# A minibinder against ribosomal protein bL21

The target was large ribosomal subunit protein bL21 from Planctomycetota: MYAVIDDRGHQYKVAQGDRFDVQLMDLADGQDRIEFNRILLVGDTGSAPKVGTPVVAGAKVTAKILERLKGDKITIQKFRRRKNYRRKTGHRQQYLRLEVESITG

The starting design was a 68-residue minibinder: SDPEAELDRVIDVVIRAKNRVRYAESSSEGGGGAEALKRRIIRALRRLADAEPPFASFINNTLADLEN

The site consisted of target strands and their neighboring loops. Along binder helix 1, Glu4 and Leu7 met the target loop running from Asp44 to Pro49, while Asp8 paired with target Lys13. Binder Ile11 and Ile15, together with Phe58 from helix 3, covered a strand surface that included target Tyr2, Val4 and Leu41. Farther along, binder Lys18 and Asn19 hydrogen-bonded to the target backbone at Gly9 and Gln11, and Asn61 of helix 3 did likewise at target Gly52.

All structures were generated by modelling, and every effect on binding was predicted from those models rather than measured. Each candidate was made from the template, meaning the best design up to that point.

## The first half of helix 1 and its neighbor, helix 3

The substitution V14A, in helix 1, was predicted to be very harmful. Binder Val14 had only grazed target Gln11, yet with alanine the binder could not be placed reliably on the target. So slight a contact did not explain so large a loss.

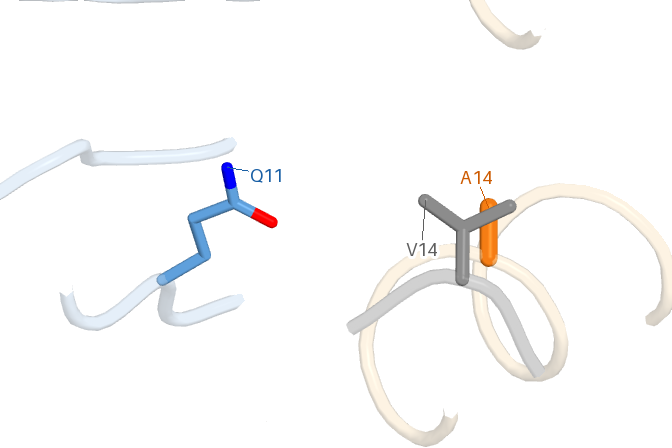
V14A is shown beside target Gln11, with the old side chain in gray, the new one in orange and the target in blue. These views use one predicted model apiece and draw its polar contacts as dashes; the discussion ignores those that don't recur across predictions.

V14I enlarged the same side chain, and it too was predicted to do great harm. Again no dependable binding arrangement emerged. Since both a smaller and a larger residue failed, valine may have suited the binder's own packing, although the interface could not establish this.

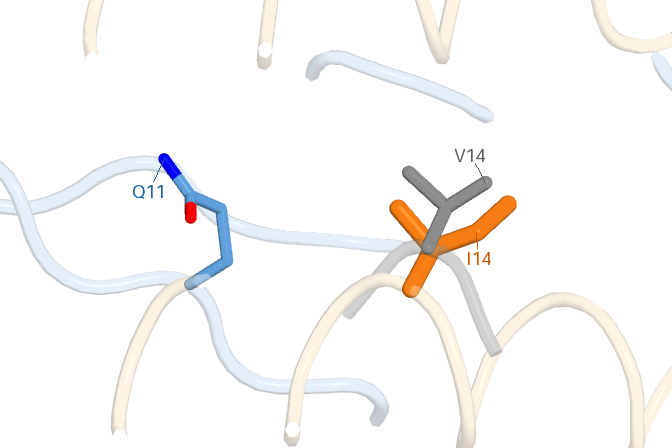
V14I is shown with target Gln11.

For E4F, near the start of helix 1, the prediction was strongly harmful. Binder Glu4 had rested against target Thr45 and hydrogen-bonded to the backbone of target Gly46. A phenyl ring cannot form that bond, which may be why the candidate's position on the target became uncertain.

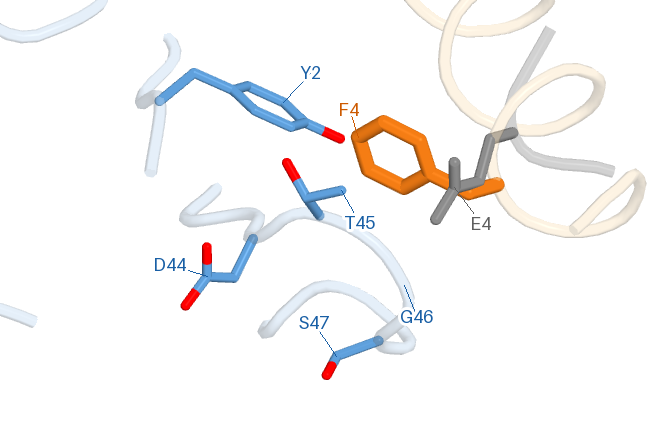
E4F is shown with target Tyr2 and the loop from Asp44 to Ser47.

D8L, a turn farther along, was predicted to be highly harmful. Binder Asp8 had formed a salt bridge with target Lys13, whereas leucine lay against target Tyr2. Elsewhere, binder Lys18 lost its bond to target Gly9, and binder Asn19 and Phe58 lost their packing against target Gln11 and Val4, respectively. The new nonpolar contact apparently could not replace the charge pair.

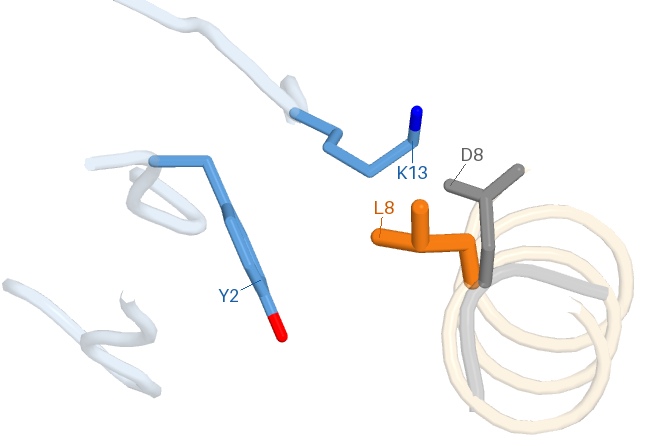
D8L is shown with target Tyr2 and Lys13.

In helix 3, F58Q had a large harmful effect on predicted binding. Binder Phe58 had covered target Val4 and Leu41, and the glutamine candidate yielded no trustworthy complex. A flexible polar amide was probably a poor replacement for a broad ring on this hydrophobic patch.

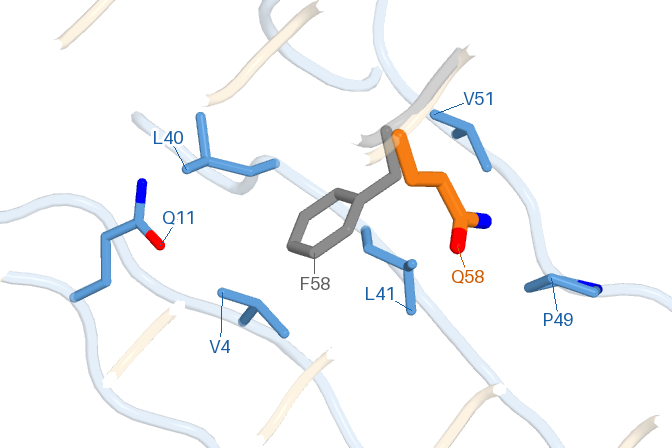
F58Q is laid onto the earlier design's pose, near target Val4, Leu40, Leu41 and Val51.

Back in helix 1, E4Y was predicted to be severely harmful. Glutamate's contacts with target Thr45 and Gly46 gave way to an unresolved placement of the binder. Tyrosine can hydrogen-bond, but its hydroxyl sits on a bulky, rigid ring and presumably could not mimic the carboxylate. The starting design remained the template.

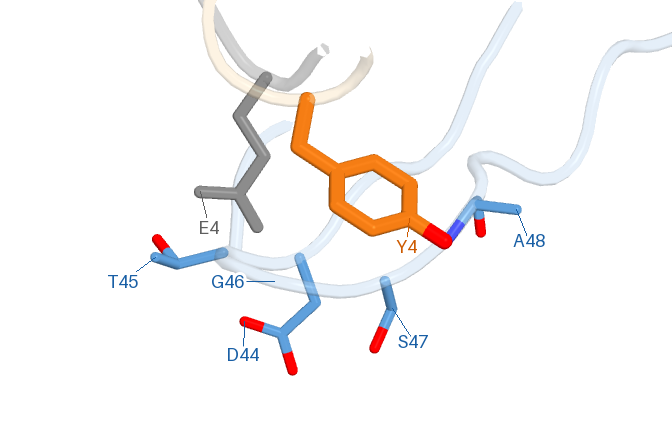
E4Y is shown with the target loop from Asp44 to Ala48.

## The two ends of helix 1 and the strand surface between them

S26E, at the far end of helix 1, was predicted to be helpful. Binder Ser26 had made no consistent contact, but glutamate hydrogen-bonded to target His10 and Gln23. Binder Arg22 also settled against target Gly9, while binder Asn19 lost its packing against target Gln11. The longer side chain seemed to extend the interface to polar groups beyond serine's reach. This candidate became the template.

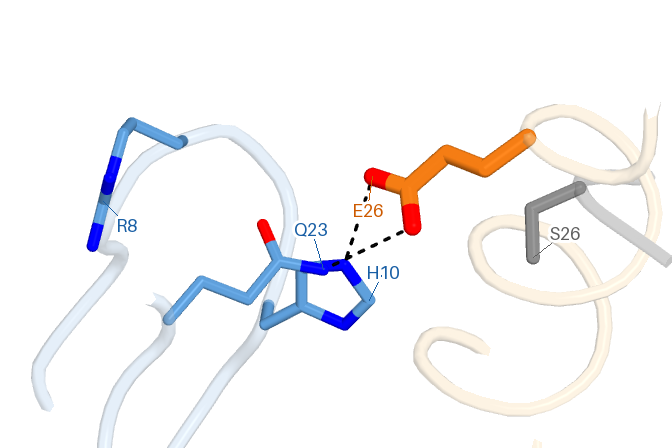
S26E is shown with target Arg8, His10 and Gln23.

The charge reversal E4K was predicted to be very harmful. Lysine still lay against target Thr45 but lacked the hydrogen bond to the Gly46 backbone. Target Lys13 switched its salt bridge from binder Asp8 to Asp12, and binder Asn19 came away from target His10. Taken with the aromatic substitutions, this suggested that the loop needed glutamate's ability to accept a hydrogen bond, beyond simple contact.

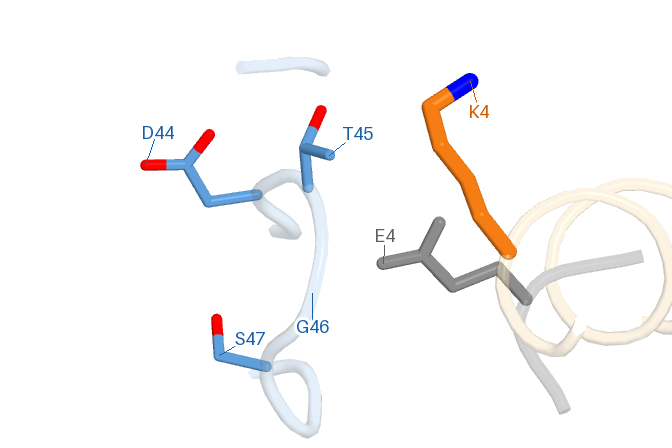
E4K is shown with target Asp44, Thr45, Gly46 and Ser47.

With F58M, the predicted effect was again strongly harmful. In this template binder Phe58 lay on target Leu41 and Val51, and methionine left the binder without a well-defined position. Because methionine is nonpolar, hydrophobicity alone appeared insufficient, and the ring's flat, rigid shape probably mattered.

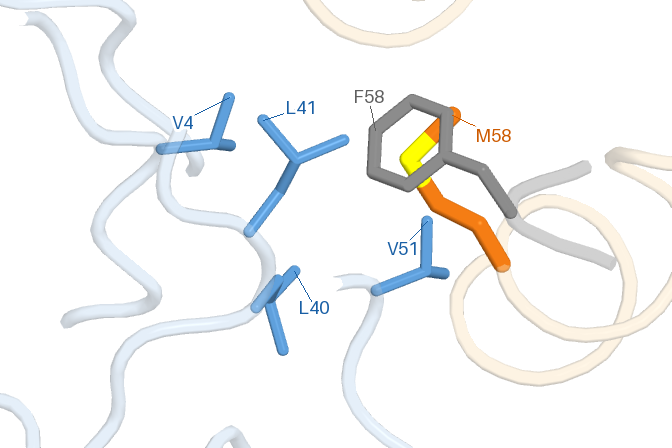
F58M is shown with target Val4, Leu40, Leu41 and Val51.

D8P+N19D, both in helix 1, was predicted to be highly harmful. Proline exchanged the salt bridge to target Lys13 for a hydrogen bond from its own backbone, and it leaned on target Tyr2. Binder Asn19 had touched target His10 and bonded to the Gln11 backbone, but aspartate kept no lasting contact.

The binder shifted. Its Glu4 and Leu7 left the target loop, and its Leu7, Ile11 and Asp12 gained packing against target Tyr2, Val4 and Lys13, respectively. Proline tends to distort helices, and aspartate lacks asparagine's hydrogen-bond donor, so either substitution or both could have been responsible.

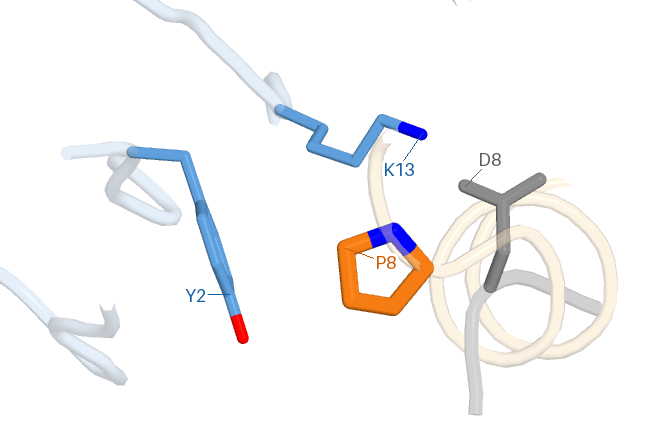
D8P is shown with target Tyr2 and Lys13.

## Around target His10 and Pro49

For Y23S, late in helix 1, the predicted effect was helpful. Binder Tyr23 had lain against target His10, which serine only brushed. No new contact accounted for the gain, though removing a bulky ring may have eased crowding around the histidine. Y23S joined S26E in the template.

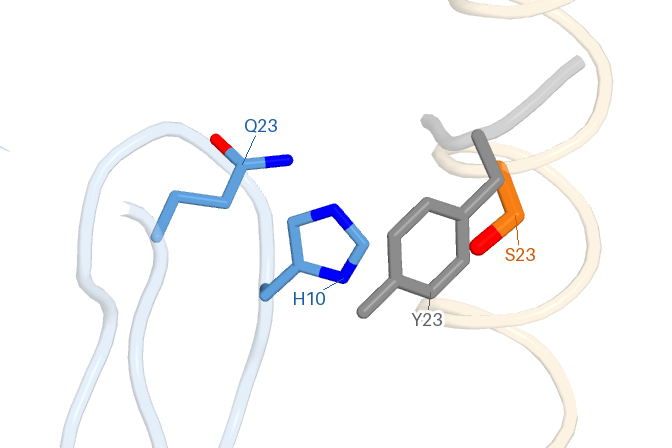
Y23S is shown with target His10 and Gln23.

L7I, early in helix 1, was predicted to do substantial harm. Binder Leu7 had rested on target Pro49, whereas isoleucine merely skimmed target Tyr2. Binder Asn19 regained packing against target Gln11, but binder Arg22 lost a hydrogen bond to the backbone of target Arg8. The two isomers differ in where they branch, so the fit to Pro49 probably depended on shape.

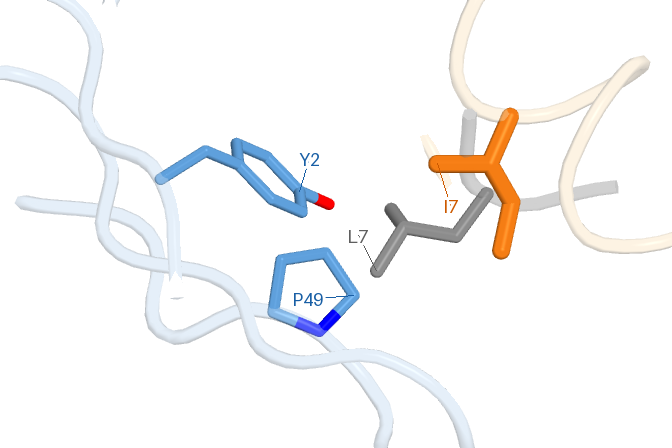
L7I is shown with target Tyr2 and Pro49.

R22F, toward the other end of that helix, was predicted to be severely harmful. Binder Arg22 had bonded to the backbone of target Arg8 while lying along Gly9 and His10. With phenylalanine, no convincing complex formed in the model. Arginine combines a flexible stem with a hydrogen-bonding tip, and a ring presumably could not fill both roles.

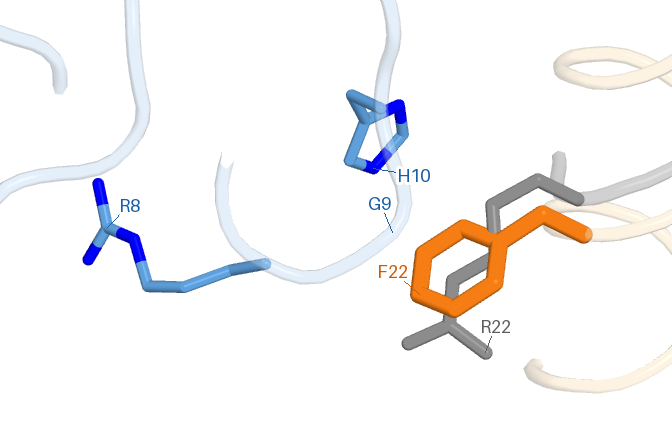
R22F is shown with target Arg8, Gly9 and His10.

## Across helices 1 and 3

L7Y+S57L altered both helices and was very harmful in the prediction. Leucine's packing against target Pro49 became glancing contact between tyrosine and target Tyr2, Ser47, Ala48 and Pro49. Binder Leu57 pressed against target Val51, which serine had hardly reached. Binder Asp12 also gained a salt bridge to target Lys13, and binder Asn19 gained packing against target Gln11. A poor fit at position 7 would agree with the L7I result, but S57L was never tested alone.

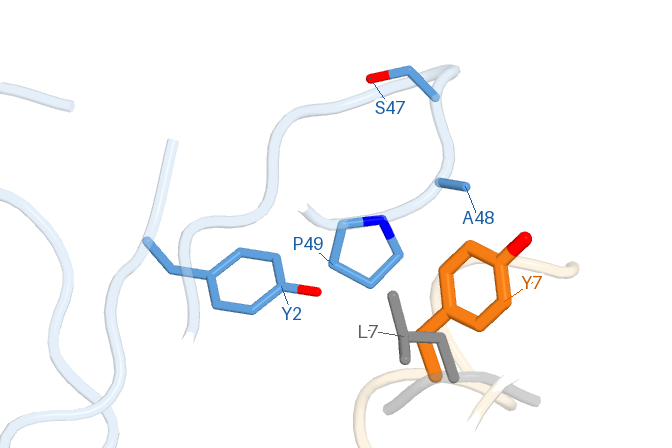
L7Y is shown with target Tyr2, Ser47, Ala48 and Pro49.

S23D+F58Y was predicted to be helpful. Binder Asp23 hydrogen-bonded to target His10, where serine had made only faint contact. Binder Tyr58 kept phenylalanine's packing against target Leu41 and Val51, though not Val4. The new polar bond and the retained ring offered a plausible explanation, but neither substitution could be credited separately. Both entered the template.

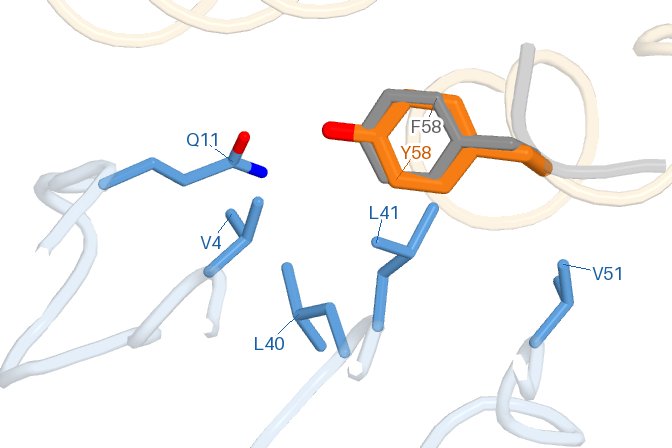
F58Y is shown with target Val4, Gln11, Leu40, Leu41 and Val51.

K18Y+E26K, within helix 1, was predicted to cause great harm. Binder Lys18 had bonded to the backbone of target Gly9 and lain against Gln11. The binder now adopted a different pose, with Tyr18 hydrogen-bonded to target Asp6 and Arg38 and nestled against Asp6, Leu40 and Pro54. In the template, binder Glu26 had bonded to target Gln23 and formed a salt bridge with target Lys73, but lysine found no steady partner. Repulsion from Lys73, the loss of the Gly9 bond, or both may have displaced the helix. The template was retained.

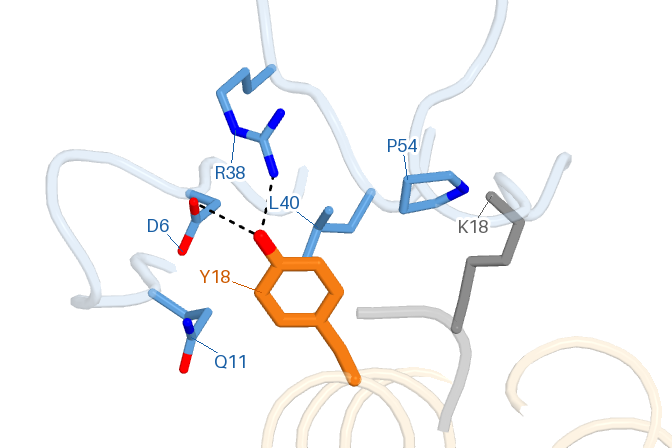
K18Y is shown with target Asp6, Gln11, Arg38, Leu40 and Pro54, with the earlier binder laid onto the new pose.

## The interface as a whole

The best design was the S23D+F58Y candidate, which differed from the start by Y23D+S26E+F58Y. Together these substitutions were predicted to be very helpful, and the interface was modelled with confidence.

Its sequence was: SDPEAELDRVIDVVIRAKNRVRDAEESSEGGGGAEALKRRIIRALRRLADAEPPFASYINNTLADLEN

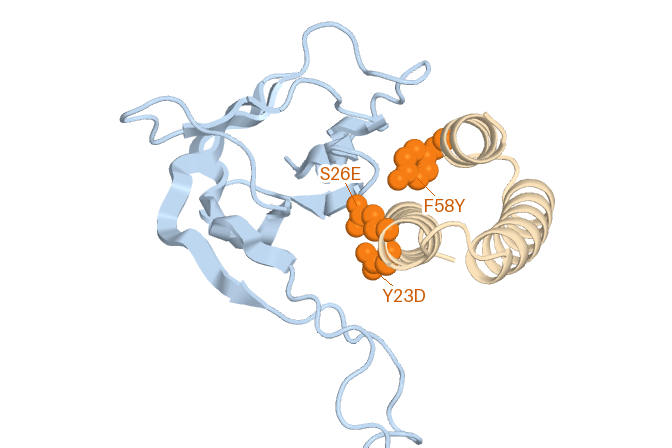
The whole final complex is shown with the target in pale blue, the binder in pale orange and the side chains of Y23D+S26E+F58Y as orange spheres.

The predictions favored a nonpolar center flanked by polar contacts. Binder Ile11 and Ile15, which were never varied, covered the target strands. Position 58 called for an aromatic ring over target Leu41 and Val51, position 7 for leucine against target Pro49, and position 14 for valine, despite its minimal contact.

At one end of helix 1, the models preferred Glu4 at the target's Gly46 backbone and Asp8 opposite target Lys13. At the other, they favored Arg22 along target Gly9 and His10, a small polar residue at position 23, and Glu26 within reach of target Gln23 and Lys73. Binder Lys18, Asn19 and Asn61 bonded to the target backbone, and Thr62 to target Gln11, though none was tested individually.

The changes to avoid, on these predictions, were removing the acids at positions 4 and 8, replacing Arg22 with a nonpolar ring, losing the ring at position 58, and reshaping Leu7 or Val14. Proline within helix 1 and a positive charge at position 26 were also suspect, although each was tried only alongside another substitution.